Engineer: The target is a histidine kinase from Solirubrobacter.

Target sequence: MSEIRTLVGEAAIPVALDTTGEPRHVPEIVGASAHRVIRTALDAASSASEASVVIEYVPGALVIQVDDDGGGRCSRDFAELRELAAALGGGLRATAGPDGFRVRAWLPTEGQPPSPGAPPAPR

Starting binder: GESVEERLRRLRKEMPASLKMYFRRGIKRNGNISDPDFLAEELRKAAVKSIYFDVPDKEYREKKERRFEELVELVKEAAR

A model of the two together, with the target as the first chain:
């Protein structure tokens, strides 16, 4: 958690960071994956004027969402992070829209091997 | 007493960053913060824009929906 606060504080643009849900311990790989998602999303947001980061503890998973108000630019390399999230049994979606760019990741915390038919990433 | 803007600022501090960002942008664009129905509508729009309810656990999502309706009422009260 402190590494994520540092990462946010070093960003080139204003970033608001909040943690919601009921905080709990998560496996080290989940925390490291969250850090990589946030770093990659904020690096991609260099042309935005502001961004938000929400870390949400939900039953069974950590949900990471990064929104910025920049223009649509979807040529960044999120494919490796999407595969990492899928390997944990979750997913990642990067979406360009009229209100800006959004990265949203679902990172399961239960330590079960991924199973076929894992829930699809929400839009 | 506090102004409507001060009450809204306190309530925004309790919102997750993405919801707060879209709500602030919505009310700044239109500027009519003394109308409770306007504020409620802008908050609901912010929840849609931030995909606030898009979580995988149904029970957790329903709890979040109930808390959101309480927040809507608090925002409407702040407009008084």
């Amino acid at each position: 958690m402190s590494e994520i606060r540092t990462l946010v504080g070093e960003a080139a643009i204003p970033v608001a960071l909040d943690t919601t849900g009921e905080p709990r311990h998560v496996p080290e790989i989940v925390g490291a994956s969250a850090h990589r998602v946030i770093r990659t999303a904020l690096d991609a947001a260099s042309s935005a004027s502001e961004a938000s980061v929400v870390i949400e503890y939900v039953p069974g998973a950590l949900v990471i969402q990064v929104d910025d108000d920049g223009g649509g630019r979807c040529s960044r390399d999120f494919a490796e992070l999407r595969e990492l999230a899928a390997a944990l049994g979750g997913g990642l979606r990067a979406t360009a829209g009229p209100d800006g760019f959004r990265v949203r990741a679902w990172l399961p915390t239960e330590g079960q091997p991924p199973s076929p038919g894992a829930p699809p990433a929400p839009r | 007493g506090e102004s409507v803007e001060e009450r809204l600022r306190r309530l925004r501090k309790e919102m997750p960053a993405s919801l707060k960002m879209y709500f602030r942008r919505g009310i700044k664009r239109n500027g009519n913060i003394s109308d409770p129905d306007f504020l409620a509508e802008e908050l609901r729009k912010a929840a849609v824009k931030s995909i606030y309810f898009d979580v995988p656990d149904k029970e957790y999502r329903e709890k979040k929906e109930r808390r959101f309706e309480e927040l809507v009422e608090l925002v409407k009260e702040a407009a008084r």

Analyst: Every structure and binding effect here is computed rather than measured.

Engineer: What does S50R do? Binder Ser50 has a backbone hydrogen bond with target Gln65.

Analyst: Predicted affinity is lower than for the parent, our best design so far. Arg50 keeps the bond, but binder Pro16 loses contact with target Thr20 and Val54, and binder Ala17 with target Ser52. The bulkier side chain may shift the binder. The starting design remains the parent.

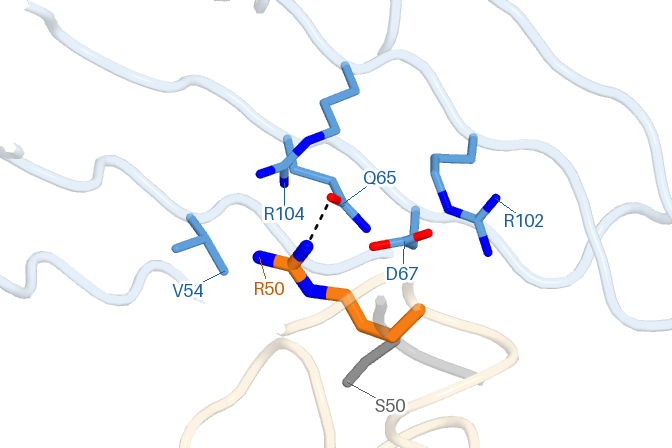
S50R near target Gln65, Asp67 and Arg102, with the old side chain gray, the new one orange and target residues blue. Each close-up shows one of several predicted models, with close polar atoms joined by dashes; a bond that most other predictions lack is treated as absent in the text.

Engineer: What about R24K/D57M? Binder Arg24 forms a salt bridge with target Glu50, and binder Asp57 rests against target Pro59.

Analyst: Predicted affinity decreases sharply, and no reliable binding geometry emerges. Lysine keeps the charge but has less reach, while methionine removes a charge from a loop. Either could be responsible.

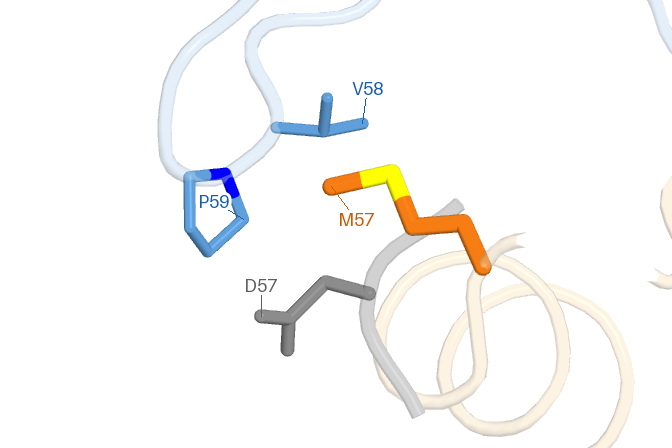
D57M, overlaid on the parent's pose, near target Val58 and Pro59.

Engineer: Binder Tyr22 lies against target Asp67 and hydrogen-bonds to it. How does Y22N fare?

Analyst: It is predicted to diminish binding greatly. The new contacts are uncertain, but asparagine is probably too short to replace the hydroxyl's bond, and it lacks the ring's packing surface.

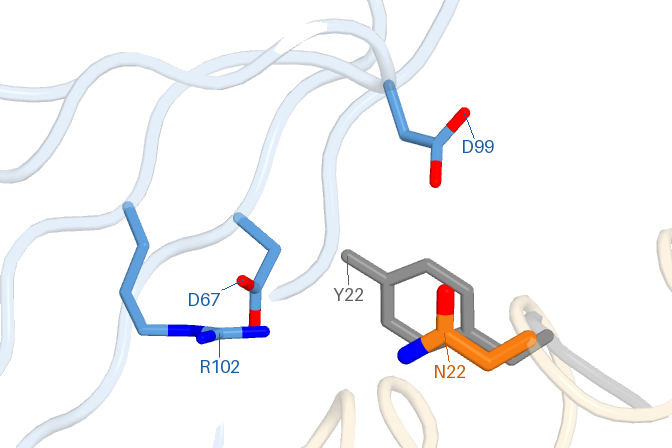
Y22N with target Asp67, Asp99 and Arg102.

Engineer: And D54E/Y60F? Binder Asp54 has a backbone hydrogen bond with target Arg104 and touches target Pro122. Binder Tyr60 contacts the target's Glu56, Val58 and Pro59, hydrogen-bonding to the glutamate.

Analyst: Predicted affinity is far lower, with no dependable model of the complex. Phenylalanine lacks the hydrogen-bonding hydroxyl, and the longer glutamate might disturb the loop, but this candidate cannot separate those effects.

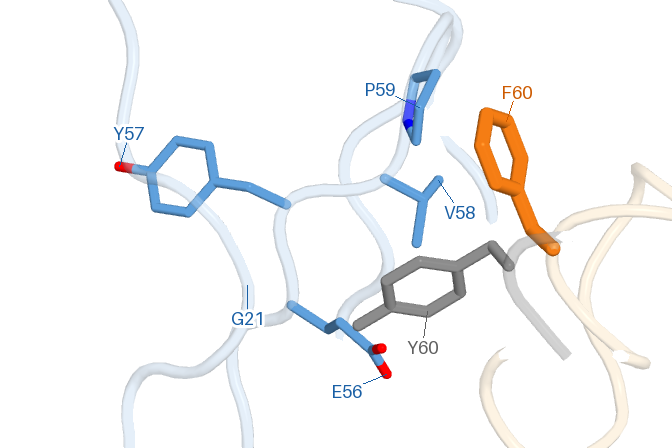
Y60F beside target Glu56, Val58 and Pro59.

Engineer: R24Y replaces the binder arginine that pairs with target Glu50. What happens?

Analyst: There is a large decrease in predicted affinity, and the binder's placement becomes unclear. Neutral tyrosine cannot form the salt bridge, which suggests that this pairing matters.

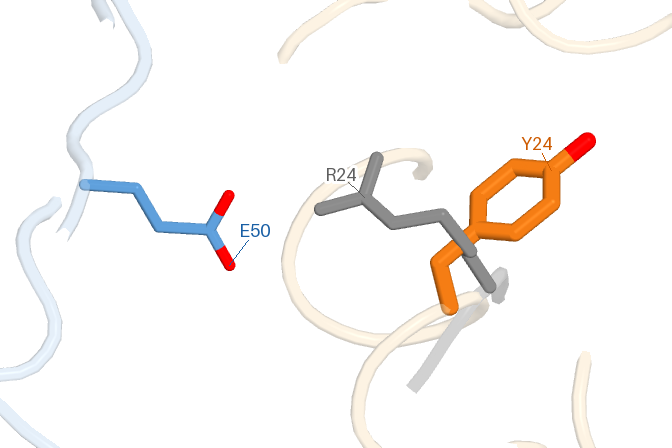
R24Y next to target Glu50.

Engineer: What does S50D do, where the binder's serine makes its backbone bond with target Gln65?

Analyst: Predicted affinity is much lower, leaving no trustworthy contacts to inspect. Enclosing a charge here may be costly. Since arginine also loses ground, the site seems to prefer something small and neutral.

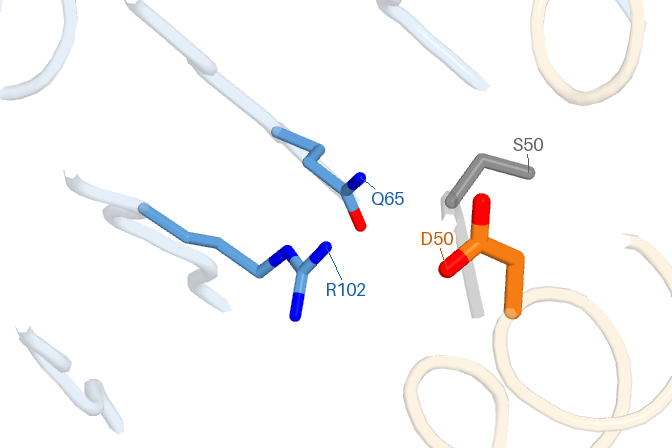
S50D, superimposed on the parent's pose, with target Gln65 and Arg102.

Engineer: How about D54S/D57Y? Binder Asp54 contacts target Arg104 and Pro122, and binder Asp57 meets target Pro59.

Analyst: The pair is predicted to diminish binding severely, and the docking is unresolved. Removing both negative charges might alter the loop's shape or its attraction to the target, though neither mutation can be singled out.

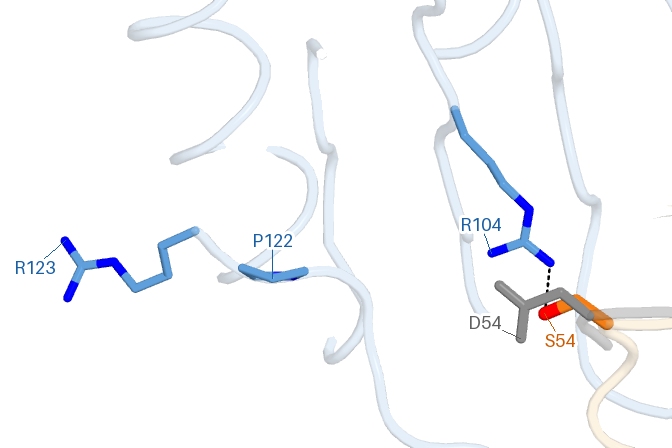
D54S near target Arg104, Pro122 and Arg123.

Engineer: Consider A17P/D54G. Binder Ala17, in helix 2, touches the target's Ala16, Asp18 and Ser52, with a backbone hydrogen bond to that aspartate. Binder Asp54 has its bond with target Arg104.

Analyst: Predicted affinity decreases steeply, without a clear bound arrangement. Proline has no backbone NH to donate, and glycine makes loops more flexible, so either or both could disrupt the backbone bonding.

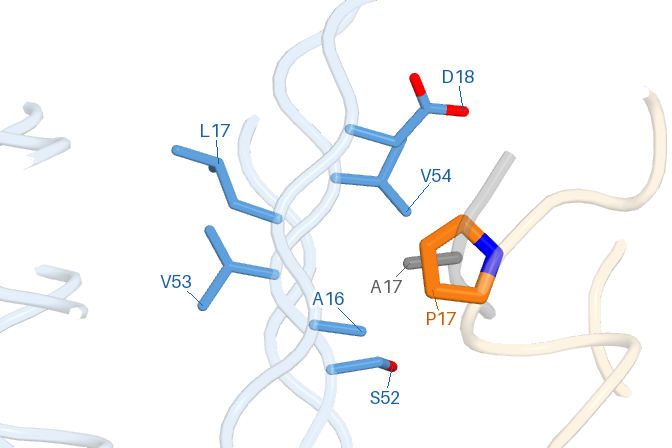
A17P among target Ala16, Asp18 and Ser52.

Engineer: What does D54V do alone, replacing the binder aspartate beside target Arg104 and Pro122?

Analyst: This candidate has far lower predicted affinity and cannot be placed reliably. Aspartate's short, negative side chain may suit both the loop and the nearby target arginine. That would also fit the glutamate, serine and glycine candidates, although each carries another mutation.

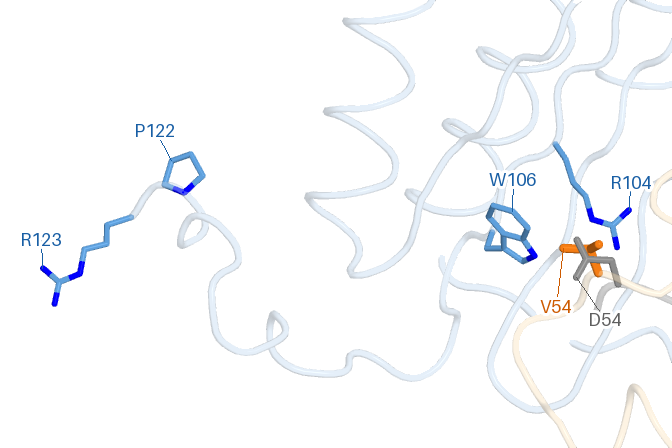
D54V with target Arg104, Trp106 and Pro122.

Engineer: And S18I/K64R? Binder Ser18 only grazes the target's Ser52, Val54, Gln65 and Asp67. Binder Lys64, in helix 4, forms a salt bridge with target Glu56.

Analyst: Together they are predicted to diminish binding substantially, and the resulting contacts are unknown. Isoleucine might crowd the target's strands, or arginine might fit the salt bridge poorly.

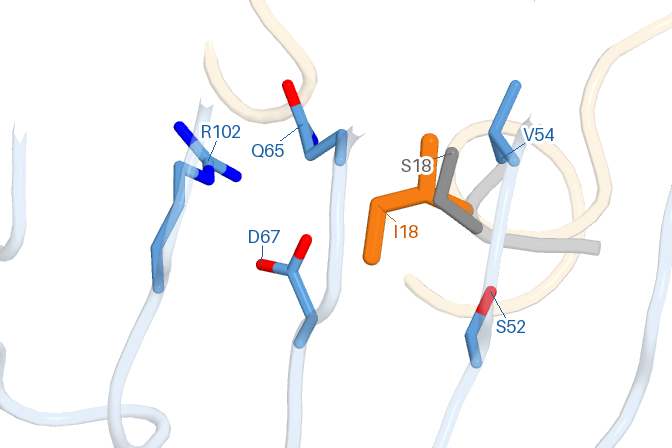
S18I facing target Ser52, Val54, Gln65 and Asp67.

Engineer: What about K64R by itself, at that bridge to target Glu56?

Analyst: Predicted affinity is much lower, with no convincing complex. The charge is conserved, so lysine's length or compact tip probably matters. Because this mutation suffices for a large loss, the effect of S18I remains open.

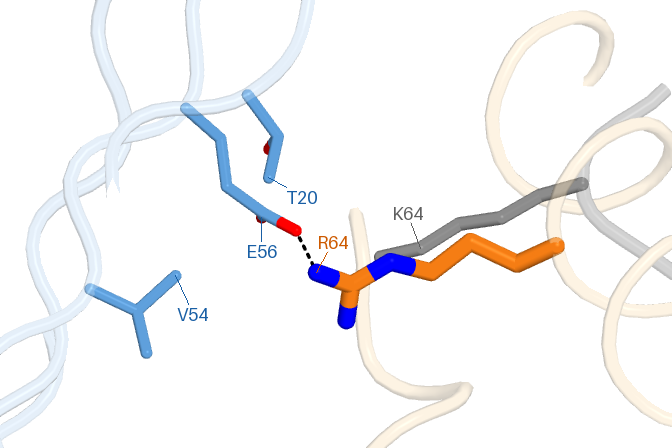
K64R near target Thr20, Val54 and Glu56.

Engineer: Binder Val55 sits in a loop against target Val58. How does V55I fare?

Analyst: Predicted affinity increases, and this candidate becomes the parent. Ile55 still meets target Val58, and binder Pro56 gains contact with target Trp106, while binder Pro16 loses target Val54. The extra carbon may settle the loop more snugly onto this hydrophobic patch.

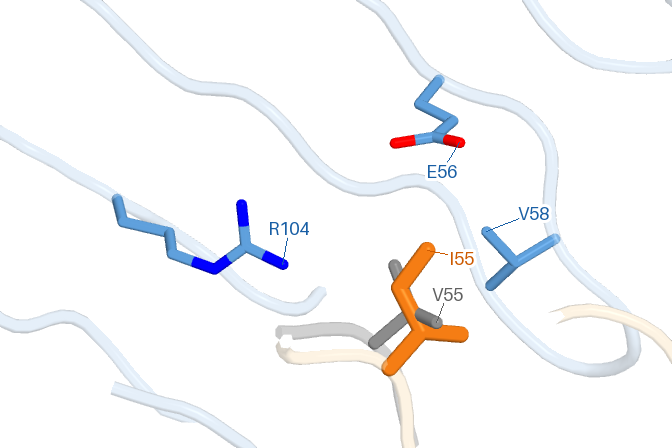
V55I beside target Glu56, Val58 and Arg104.

Engineer: What does E41R do to that parent? Binder Glu41, in helix 3, has no consistent target contact.

Analyst: Predicted affinity is essentially unchanged, so the mutation is not kept. Arg41 finds no lasting partner either, which probably explains why reversing the charge is tolerated.

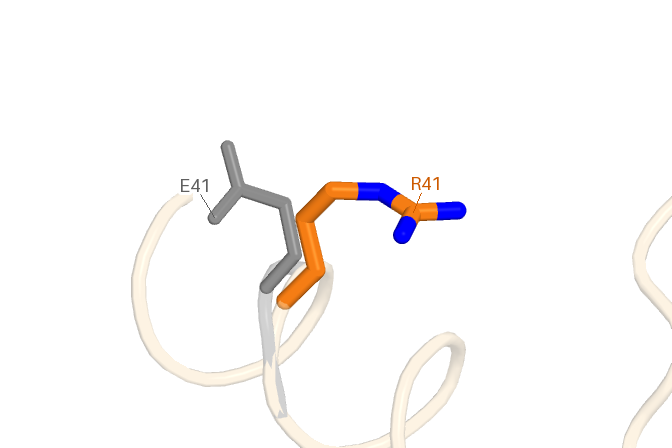
E41R, with no target residue close enough to show.

Engineer: And A17L/R29Y? In this parent, binder Ala17 touches target Ala16 and Ser52 and keeps its backbone bond with target Asp18. Binder Arg29 just brushes target Asp99.

Analyst: Predicted affinity decreases greatly, and the binding geometry is uncertain. Leucine may be too large where alanine lies against the strands, but R29Y could also contribute.

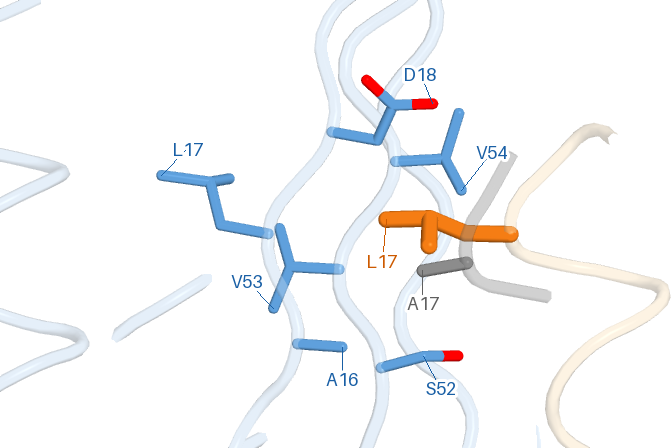
A17L among target Ala16, Asp18 and Ser52.

Engineer: What about K20A/K45E? Neither binder lysine, in helices 2 and 3 respectively, holds a persistent contact with the target.

Analyst: The pair is predicted to boost binding and joins V55I in the parent. Neither new residue engages the target steadily, so contacts don't explain the gain. Helix stability or reduced positive charge might, with neither mutation individually credited.

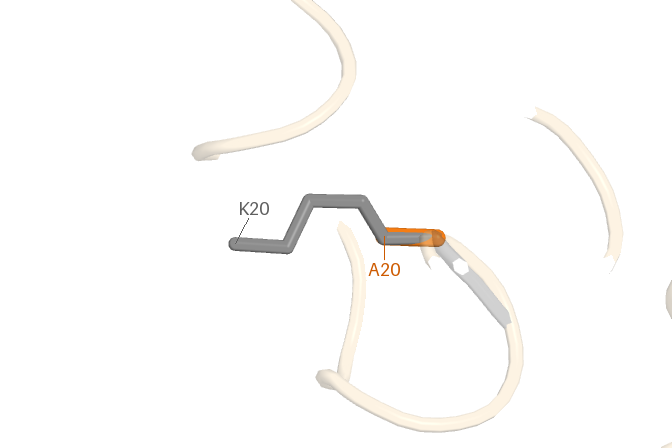
K20A, with no target residue near enough to draw.

Engineer: How does I51V/K64A fare? Binder Ile51 nestles against the target's Gln65, Arg102 and Arg104, and binder Lys64 pairs with target Glu56.

Analyst: Predicted affinity is far lower, so the parent stays. No reliable complex emerges, but valine offers less packing surface and alanine cannot form the salt bridge. Both losses may matter.

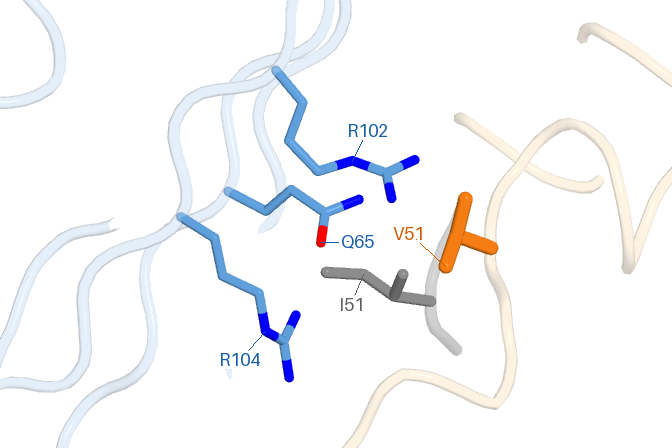
I51V against target Gln65, Arg102 and Arg104.

Engineer: Which design is best overall?

Analyst: K20A/K45E/V55I, with much higher predicted affinity than the start and a confidently modelled interface.

Its sequence: GESVEERLRRLRKEMPASLAMYFRRGIKRNGNISDPDFLAEELREAAVKSIYFDIPDKEYREKKERRFEELVELVKEAAR

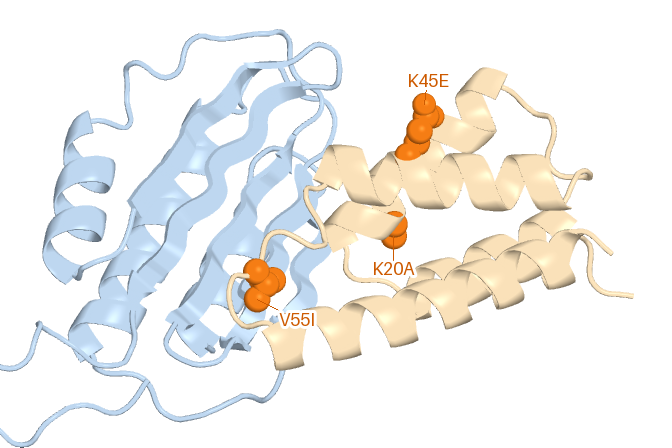
The final complex, with the target pale blue, the binder pale orange and the K20A/K45E/V55I side chains as orange spheres.

Engineer: What does this target want from a binder?

Analyst: The predictions favor matching its acidic residues with long, positive side chains: binder Arg24, Lys49 and Lys64 pair with target Glu50, Asp99 and Glu56, respectively. Binder Tyr22 and Tyr60 supply rings and hydrogen bonds to target Asp67 and Glu56. Small residues seem to suit binder Ala17 and Ser50, where backbone bonds form.

In the binder's loop, they favor Asp54, which in the final design also forms a salt bridge with target Arg104. Around it, hydrophobic binder residues cover the strands: Ile51 on target Gln65, Arg102 and Arg104, Ile55 on target Val58, and Pro56 on target Trp106.

On the binder, the predictions argue against charging Ser50, shortening Tyr22, neutralizing Arg24 or Asp54, or assuming that arginine can stand in for Lys64.